# A helical minibinder against a Polyporales DRBM domain

## The starting complex

The starting design was a 64-residue minibinder, two helices joined by a loop, set against a DRBM domain-containing protein from Polyporales. All structures and binding outcomes described here were predicted, and none was measured.

Target sequence: MAFPAAPPGTANSFFDRTGTHRFENPDHGGRKYLPQVNEWSVGTITWVCERSGGFDHLPQWDAYPVWRGEELKQFHASGQSKQRAKEDAAKKMATSGHC

Starting binder: LSRAERRRRYQRRYYHEMKRKFERLRAPGEGIPYSAFLTSFHQMVEDYVDSVEEEERRRRAAAA

Structure prediction before any mutation:
Amino acid sequence: MAFPAAPPGTANSFFDRTGTHRFENPDHGGRKYLPQVNEWSVGTITWVCERSGGFDHLPQWDAYPVWRGEELKQFHASGQSKQRAKEDAAKKMATSGHC
Amino acid sequence: LSRAERRRRYQRRYYHEMKRKFERLRAPGEGIPYSAFLTSFHQMVEDYVDSVEEEERRRRAAAA
Repeated sequence: MAFPAAPPGTANSFFDRTGTHRFENPDHGGRKYLPQVNEWSVGTITWVCERSGGFDHLPQWDAYPVWRGEELKQFHASGQSKQRAKEDAAKKMATSGHC
Repeated sequence: LSRAERRRRYQRRYYHEMKRKFERLRAPGEGIPYSAFLTSFHQMVEDYVDSVEEEERRRRAAAA
């Protein structure tokens, strides 16, 4: 008896992918990672970005991507601004090998 | 430029390109709705505008 094919619509984790996309390296004159990840994933990504605490002199923002409904908290990053937190999270995602 | 005008310029320049890319990337039966594209694209627009405004602030600070 042949082994049945996987059901259609079975959720695949982001980490099950073999990444094939090559991002430009911002350190070598390329664009920053956040715009590149946004363009690569248009229609399939959103960003959670929240003020997570800190004090008046040391505010903390946290960010992580949500790709096709999957919260990728493994790529969580923190920074003193939303933009810095999101950009650092995008770098982790872009360099993970799974895009 | 105002924030609203930066948004409009980015949307005019990139909306159709990103929409075509989204449509090509959908697999048959994937079921990602157009509303998900709109949500994602609007976040992309805000990220762009935020990055431009942050860069302008840095350039002004460096010139001072």

The binder's first helix laid Met18, Lys21 and Phe22 against a target loop at Val42, with Met18 and Lys21 also reaching the neighboring helix at Glu39. In the connecting loop, binder Glu30 paired with target Arg68. The second helix ran from Phe37, beside target Val42, to Asp47, near target Leu34, Asn38 and Lys86. Each mutant was made from, and compared with, the best design so far, called the baseline.

## The second helix and the target's Lys86

Gln43Tyr + Asp47Val was expected to hurt binding badly. Binder Gln43 had rested on target Thr46, while Asp47 had touched Leu34, hydrogen-bonded to Asn38 and formed a salt bridge with Lys86. Valine can make neither polar interaction, a plausible reason why the mutant could not be placed reliably, although the tyrosine may have contributed.

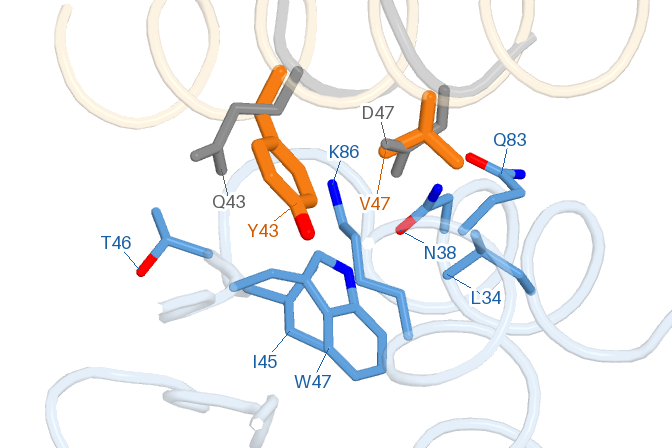
Asp47Val and Gln43Tyr laid onto the earlier pose near target Asn38, Thr46 and Lys86, with old side chains gray, new ones orange and target residues blue. Dashes in these pictures mark polar contacts in a single prediction; the discussion ignores those that don't recur across predictions.

With Phe37Leu + Asp47Glu, computed binding went down and the pose became uncertain. Glutamate kept the charge, but its extra methylene may have overshot target Asn38 and Lys86. Leucine also removed the ring that had leaned on target Val42, so neither substitution could be blamed alone.

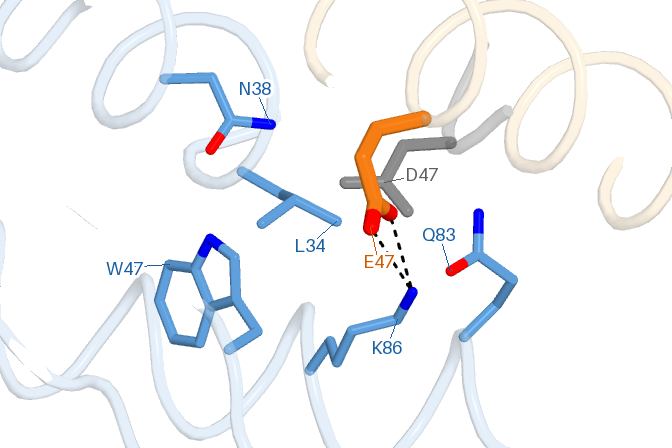
Asp47Glu beside target Leu34, Asn38 and Lys86.

## Around the target's Glu39, Val42 and Gly43

Met18Arg + Phe22Tyr was predicted to diminish binding. Both original side chains had lain against target Val42, with Met18 also touching Glu39 and Phe22 touching Gly43. No dependable complex emerged, perhaps because a bulky charged group or an added hydroxyl fitted poorly beside the valine.

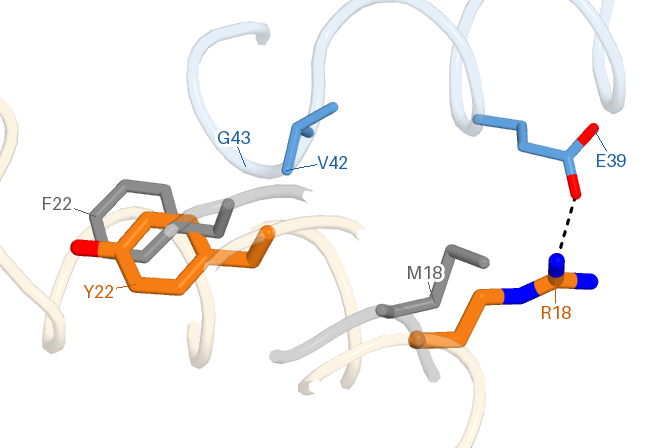
Met18Arg and Phe22Tyr near target Glu39, Val42 and Gly43.

Tyr14Lys + Met18Gln was expected to be a stronger binder and became the baseline. Tyr14 had lacked a steady partner, whereas Lys14 formed a salt bridge with target Glu39. Gln18 exchanged methionine's packing for a hydrogen bond to the Glu39 backbone, and binder Tyr10 gained a hydrogen bond to the same residue. This polar cluster apparently outweighed the loss of Phe37's contact with target Val42 and Ser40's bond to the Gly43 backbone.

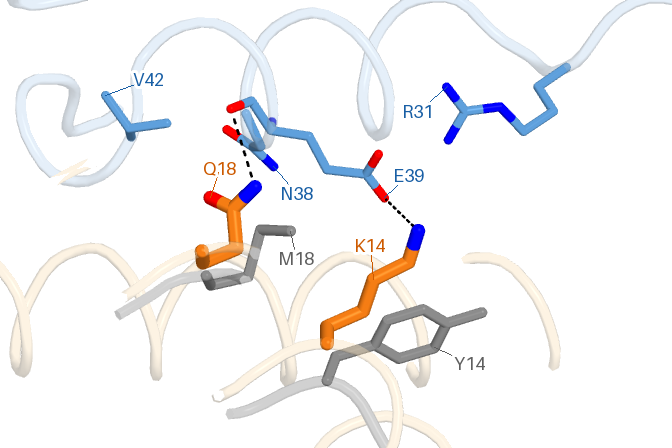
Met18Gln and Tyr14Lys near target Arg31, Asn38, Glu39 and Val42.

For Ser40Gln, predicted affinity decreased sharply. The binder's small serine had sat against target Gly43 and hydrogen-bonded to the backbone of Ile45. The mutant had no settled pose, suggesting that this baseline could not readily accommodate a longer side chain so near the target's main chain.

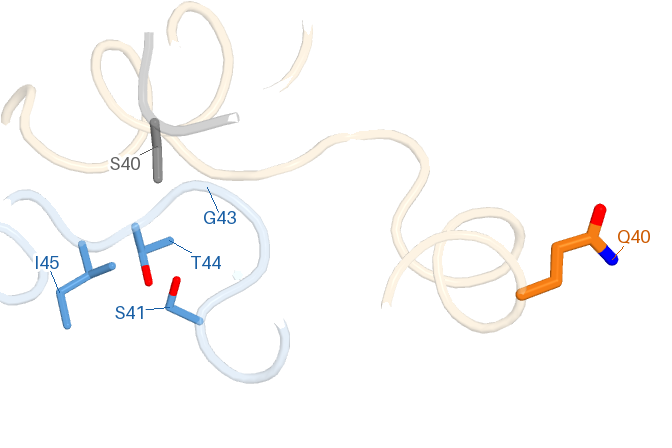
Ser40Gln laid onto the earlier pose near target Gly43, Thr44 and Ile45.

Tyr10Lys + Ala36Leu sent computed binding far down, leaving the binder's position unclear. Tyr10 had hydrogen-bonded to target Glu39, and Ala36 had only grazed Gly43. Lysine could in principle pair with glutamate, but charge alone does not ensure a fit. The lost tyrosine or the added bulk of leucine might have been responsible.

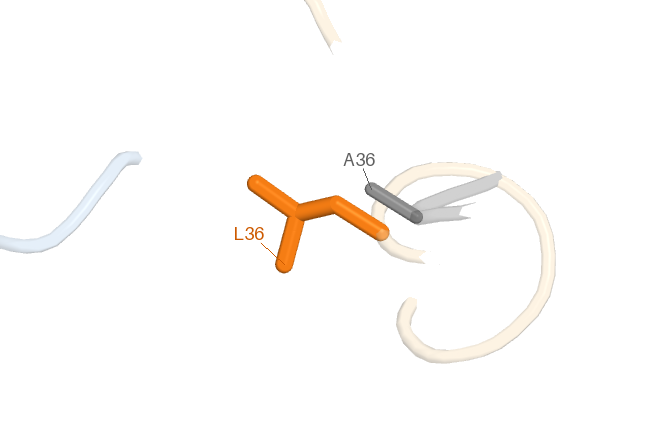
Ala36Leu, with no target residue close enough to be drawn.

Lys21Leu was predicted to boost binding and was carried forward. Both the old and the new side chain rested against target Val42. Leucine probably suited this partner better, offering a branched hydrocarbon surface without bringing a charge near a nonpolar group.

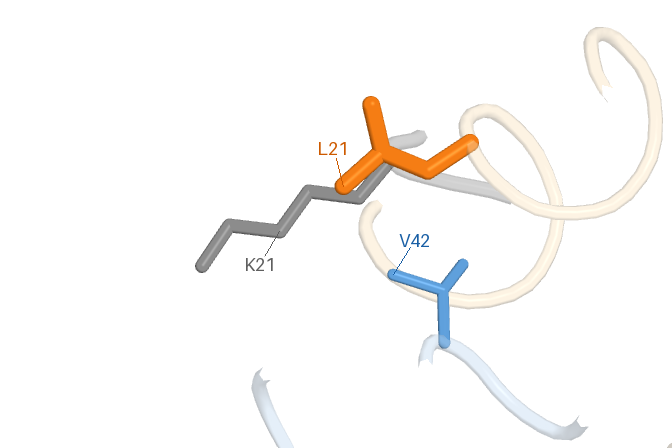
Lys21Leu beside target Val42.

The reversion Gln18Met was expected to hurt considerably. Methionine still touched target Glu39 but could not replace glutamine's hydrogen bond to its backbone. Binder Phe22 also lost contact with target Thr44, and Phe37 with Gly43. This single substitution showed that Gln18 mattered in its own right, probably because its amide helped hold the helix in register.

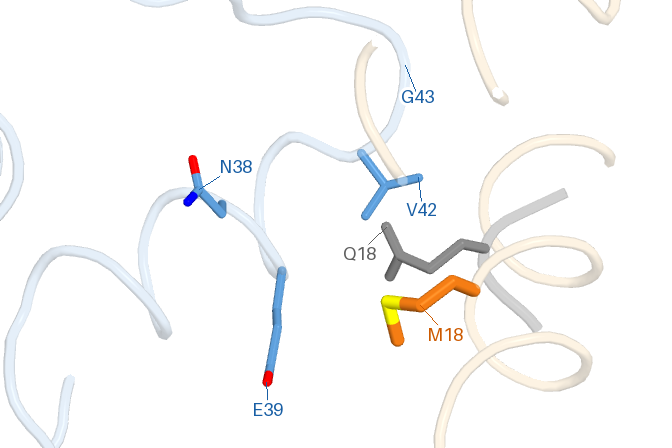
Gln18Met near target Asn38, Glu39, Val42 and Gly43.

## The target's loop and helical face

Phe22Val + Asp47Leu was expected to be a much weaker binder, with no trustworthy docking arrangement. Valine shortened a side chain that had reached target Thr44. Leucine, though similar to aspartate in shape, lacked the carboxylate that had engaged target Asn38 and Lys86. Either loss could have explained the result.

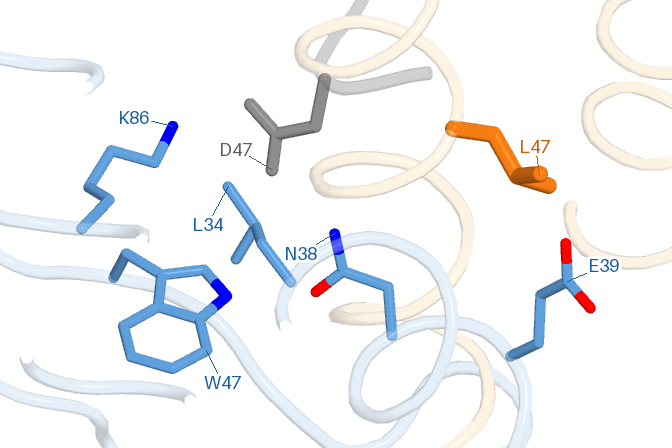
Asp47Leu laid onto the earlier pose near target Leu34, Asn38 and Lys86.

Predicted affinity also decreased steeply for Phe37Tyr + Asp50Ile. Binder Phe37 had lain against target Gly43, where a hydroxyl might have lacked room or a partner. Asp50 had merely brushed target Gln83, and isoleucine put a nonpolar group beside that amide. The mutant's pose was too uncertain to separate these possibilities.

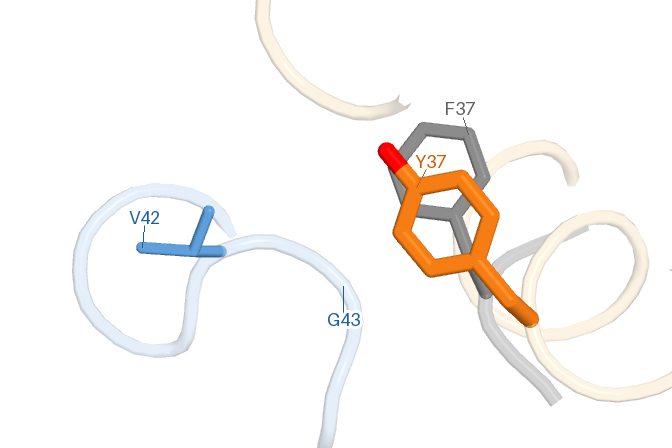
Phe37Tyr near target Val42 and Gly43.

Ser51Gly was expected to help, and it joined the baseline. Serine had made glancing contact with target Lys32, Pro35 and Gln83, and glycine retained only the touch on Gln83. Since glycine usually destabilizes helices and no interaction was gained, the contacts did not explain the improvement.

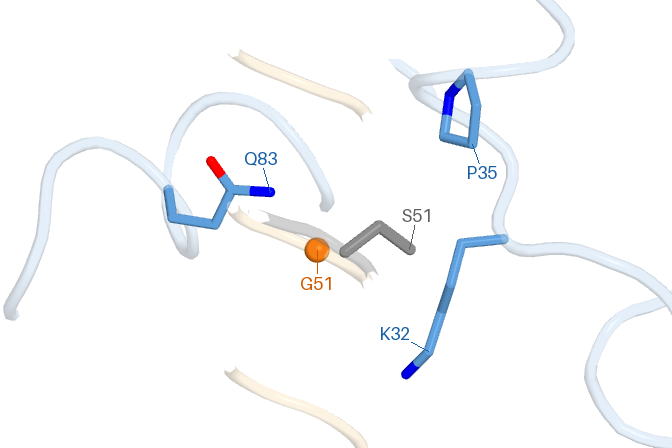
Ser51Gly near target Lys32, Pro35 and Gln83.

With Pro28Ala + Ser40Gln, computed binding went up, and both substitutions were kept. Neither proline nor alanine at position 28 had a steady target contact. Gln40 stayed against target Gly43 but gave up serine's bond to the Ile45 backbone.

The surroundings shifted too. Binder Glu30 gained a backbone hydrogen bond with target Arg68 and binder Ile32 met Gly43, while Lys14 came near the like charge of target Arg31. Binder Phe22, Leu25 and Phe37 lost their respective contacts with target Thr44, Arg68 and Gly43. Ser40Gln alone had fared badly, so its effect appeared to depend on context. Removing the proline may have let the binder's loop resettle, but Leu21 and Gly51 had also arrived in the meantime.

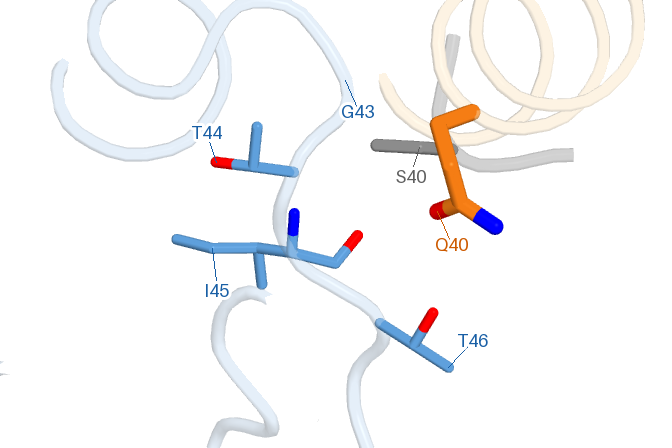
Ser40Gln near target Gly43, Thr44, Ile45 and Thr46.

## The target's Ser81 and Gln83

Leu25Ile + Glu54Leu was predicted to diminish binding greatly, and the complex was poorly defined. Binder Leu25 had touched target Val42, a fit that isoleucine's earlier branching could have altered. Glu54 had hydrogen-bonded to target Ser81 while lying along Gln83, and leucine could not reproduce that bond.

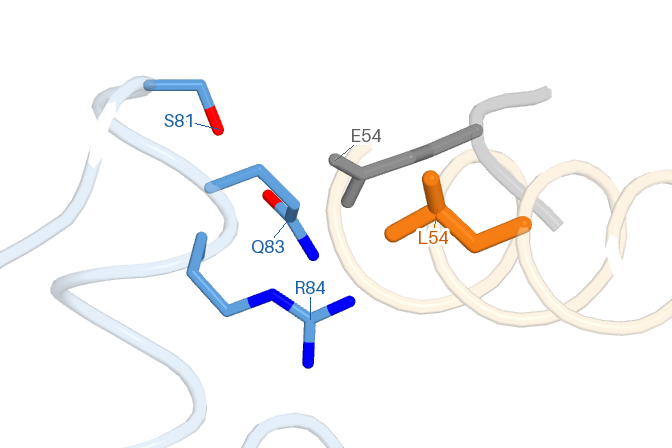
Glu54Leu near target Ser81, Gln83 and Arg84.

Glu54Ser alone made computed binding go down markedly, again without a reliable pose. Serine is polar, but it was probably too short to reach target Ser81 or cover Gln83. Together with the leucine mutant, this suggested that the position needed both length and a hydrogen-bonding tip.

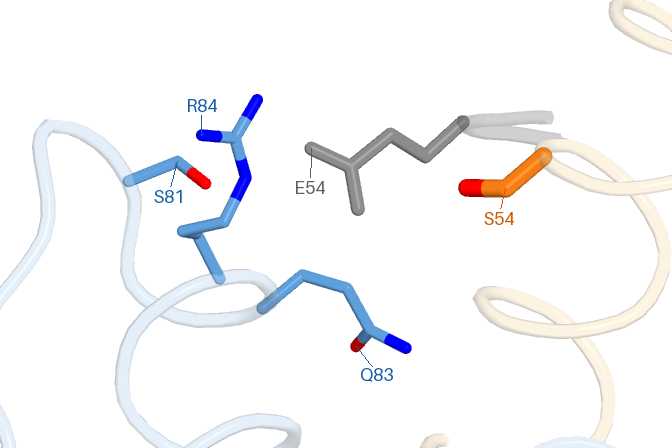
Glu54Ser near target Ser81, Gln83 and Arg84.

## The nonpolar patch and its polar neighbors

Phe22Arg was expected to hurt severely. By then binder Phe22 only skimmed target Val42, so direct contacts hardly accounted for the loss of a well-defined complex. The ring may have supported the binder's own nonpolar packing, a role that arginine, and the tyrosine and valine tried earlier, could have filled less well.

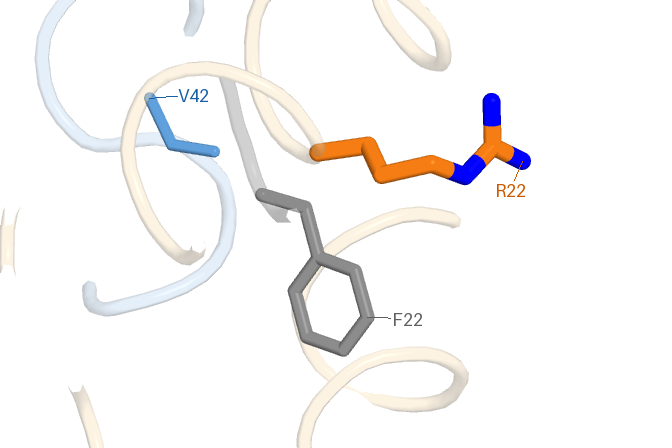
Phe22Arg laid onto the earlier pose beside target Val42.

When Asp47Leu was tested alone, predicted affinity decreased drastically and no convincing pose remained. Aspartate had retained its interactions with target Leu34, Asn38 and Lys86, and now also made a backbone hydrogen bond with Gln83. Leucine might have suited Leu34, but it offered nothing to the polar partners. A short, acidic side chain seemed the best match, consistent with the earlier valine and glutamate mutants.

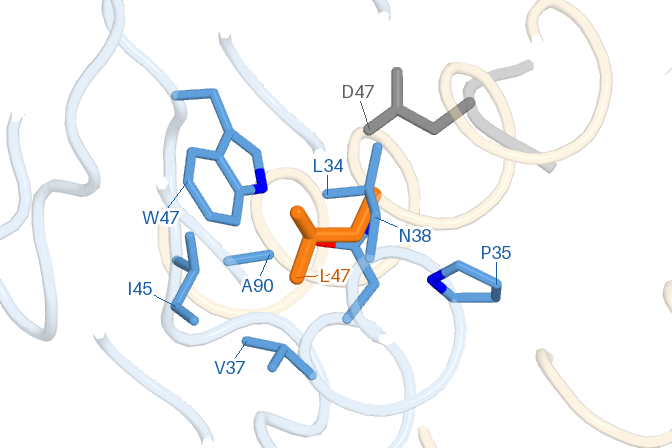
Asp47Leu laid onto the earlier pose near target Leu34, Asn38, Ile45 and Trp47.

Phe37Leu, now on its own, was expected to be a far weaker binder and could not be positioned with confidence. Phe37 had been resting on target Val42. With the tyrosine-containing mutant also faring poorly, the site seemed to prefer a broad, wholly nonpolar ring.

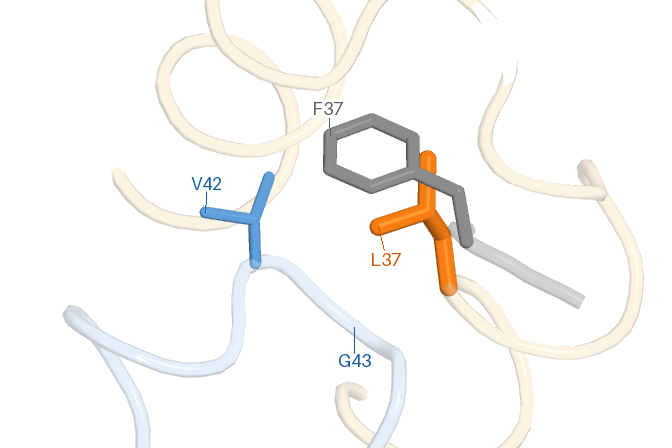
Phe37Leu near target Val42 and Gly43.

Leu25Phe was predicted to diminish binding heavily. Leucine had fitted against target Val42, whereas the mutant's placement was unresolved. A rigid ring may have crowded the contact. The earlier isoleucine mutant, though confounded by its second substitution, was also consistent with shape mattering as much as hydrophobicity.

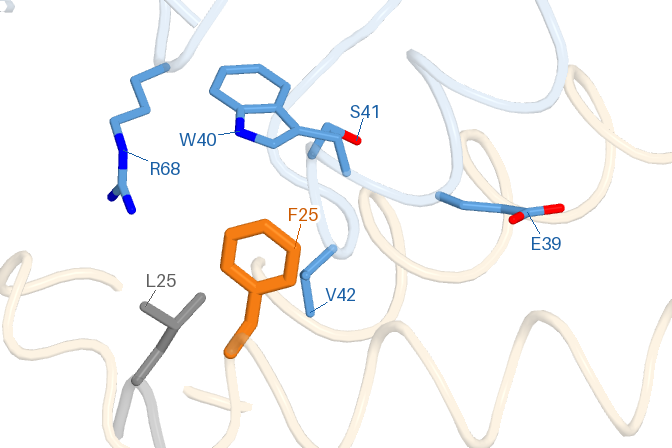
Leu25Phe laid onto the earlier pose near target Glu39, Val42 and Arg68.

For Tyr48Gln + Asp50Gln, computed binding went down a long way, and the pose was again indeterminate. Binder Tyr48 had only brushed target Pro35, and Asp50 had scarcely reached Gln83. Such slight contacts did not explain so large an effect.

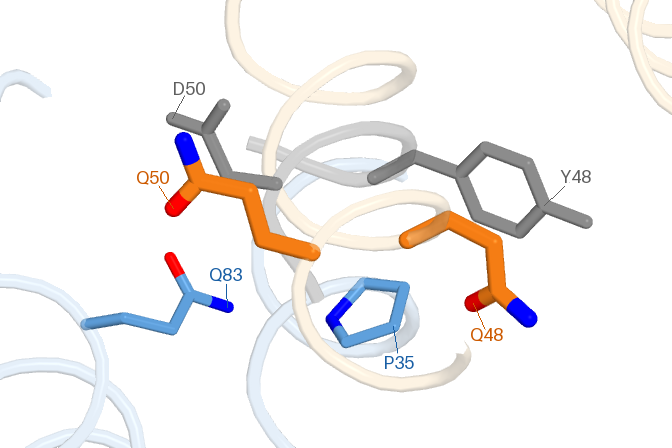
Tyr48Gln and Asp50Gln near target Pro35 and Gln83.

## The interface as a whole

The best design carried Tyr14Lys + Met18Gln + Lys21Leu + Pro28Ala + Ser40Gln + Ser51Gly. It was expected to be a much stronger binder than the starting design, and its interface was modelled with confidence.

Final binder: LSRAERRRRYQRRKYHEQKRLFERLRAAGEGIPYSAFLTQFHQMVEDYVDGVEEEERRRRAAAA

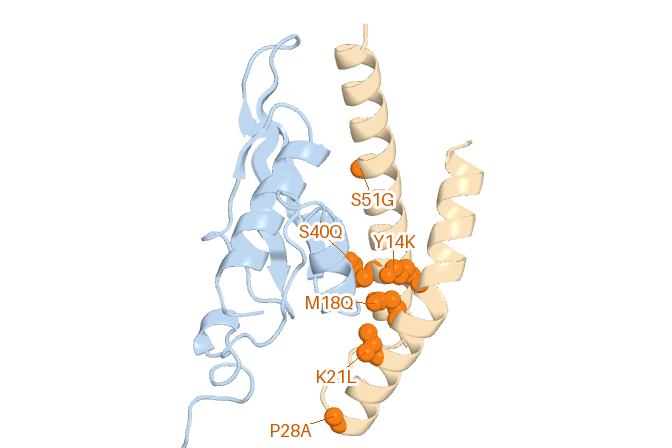
The whole final complex, with the target pale blue, the binder pale orange and side chains that differ from the start shown as orange spheres.

The predictions favored a nonpolar center flanked by well-placed polar groups. Target Val42 was best covered by leucines at binder positions 21 and 25 and phenylalanine at 37, with Phe22 retained nearby. Target Glu39 suited hydrogen-bond donors and a positive charge, supplied by Tyr10, Lys14 and Gln18, with the clearest evidence for the glutamine. On the second helix, the predictions favored a short acid at 47 for target Asn38 and Lys86, and a long polar side chain, glutamate, at 54 for target Ser81 and Gln83.

The models argued against nonpolar replacements at binder positions 18, 47 and 54, a charge at 21 or 22, and resizing the side chains at 25 and 37. Gln40 was favored only in the company of Ala28 and the other retained substitutions. Even residues with little target contact, such as Phe22 and the pair Tyr48 and Asp50, were best left alone.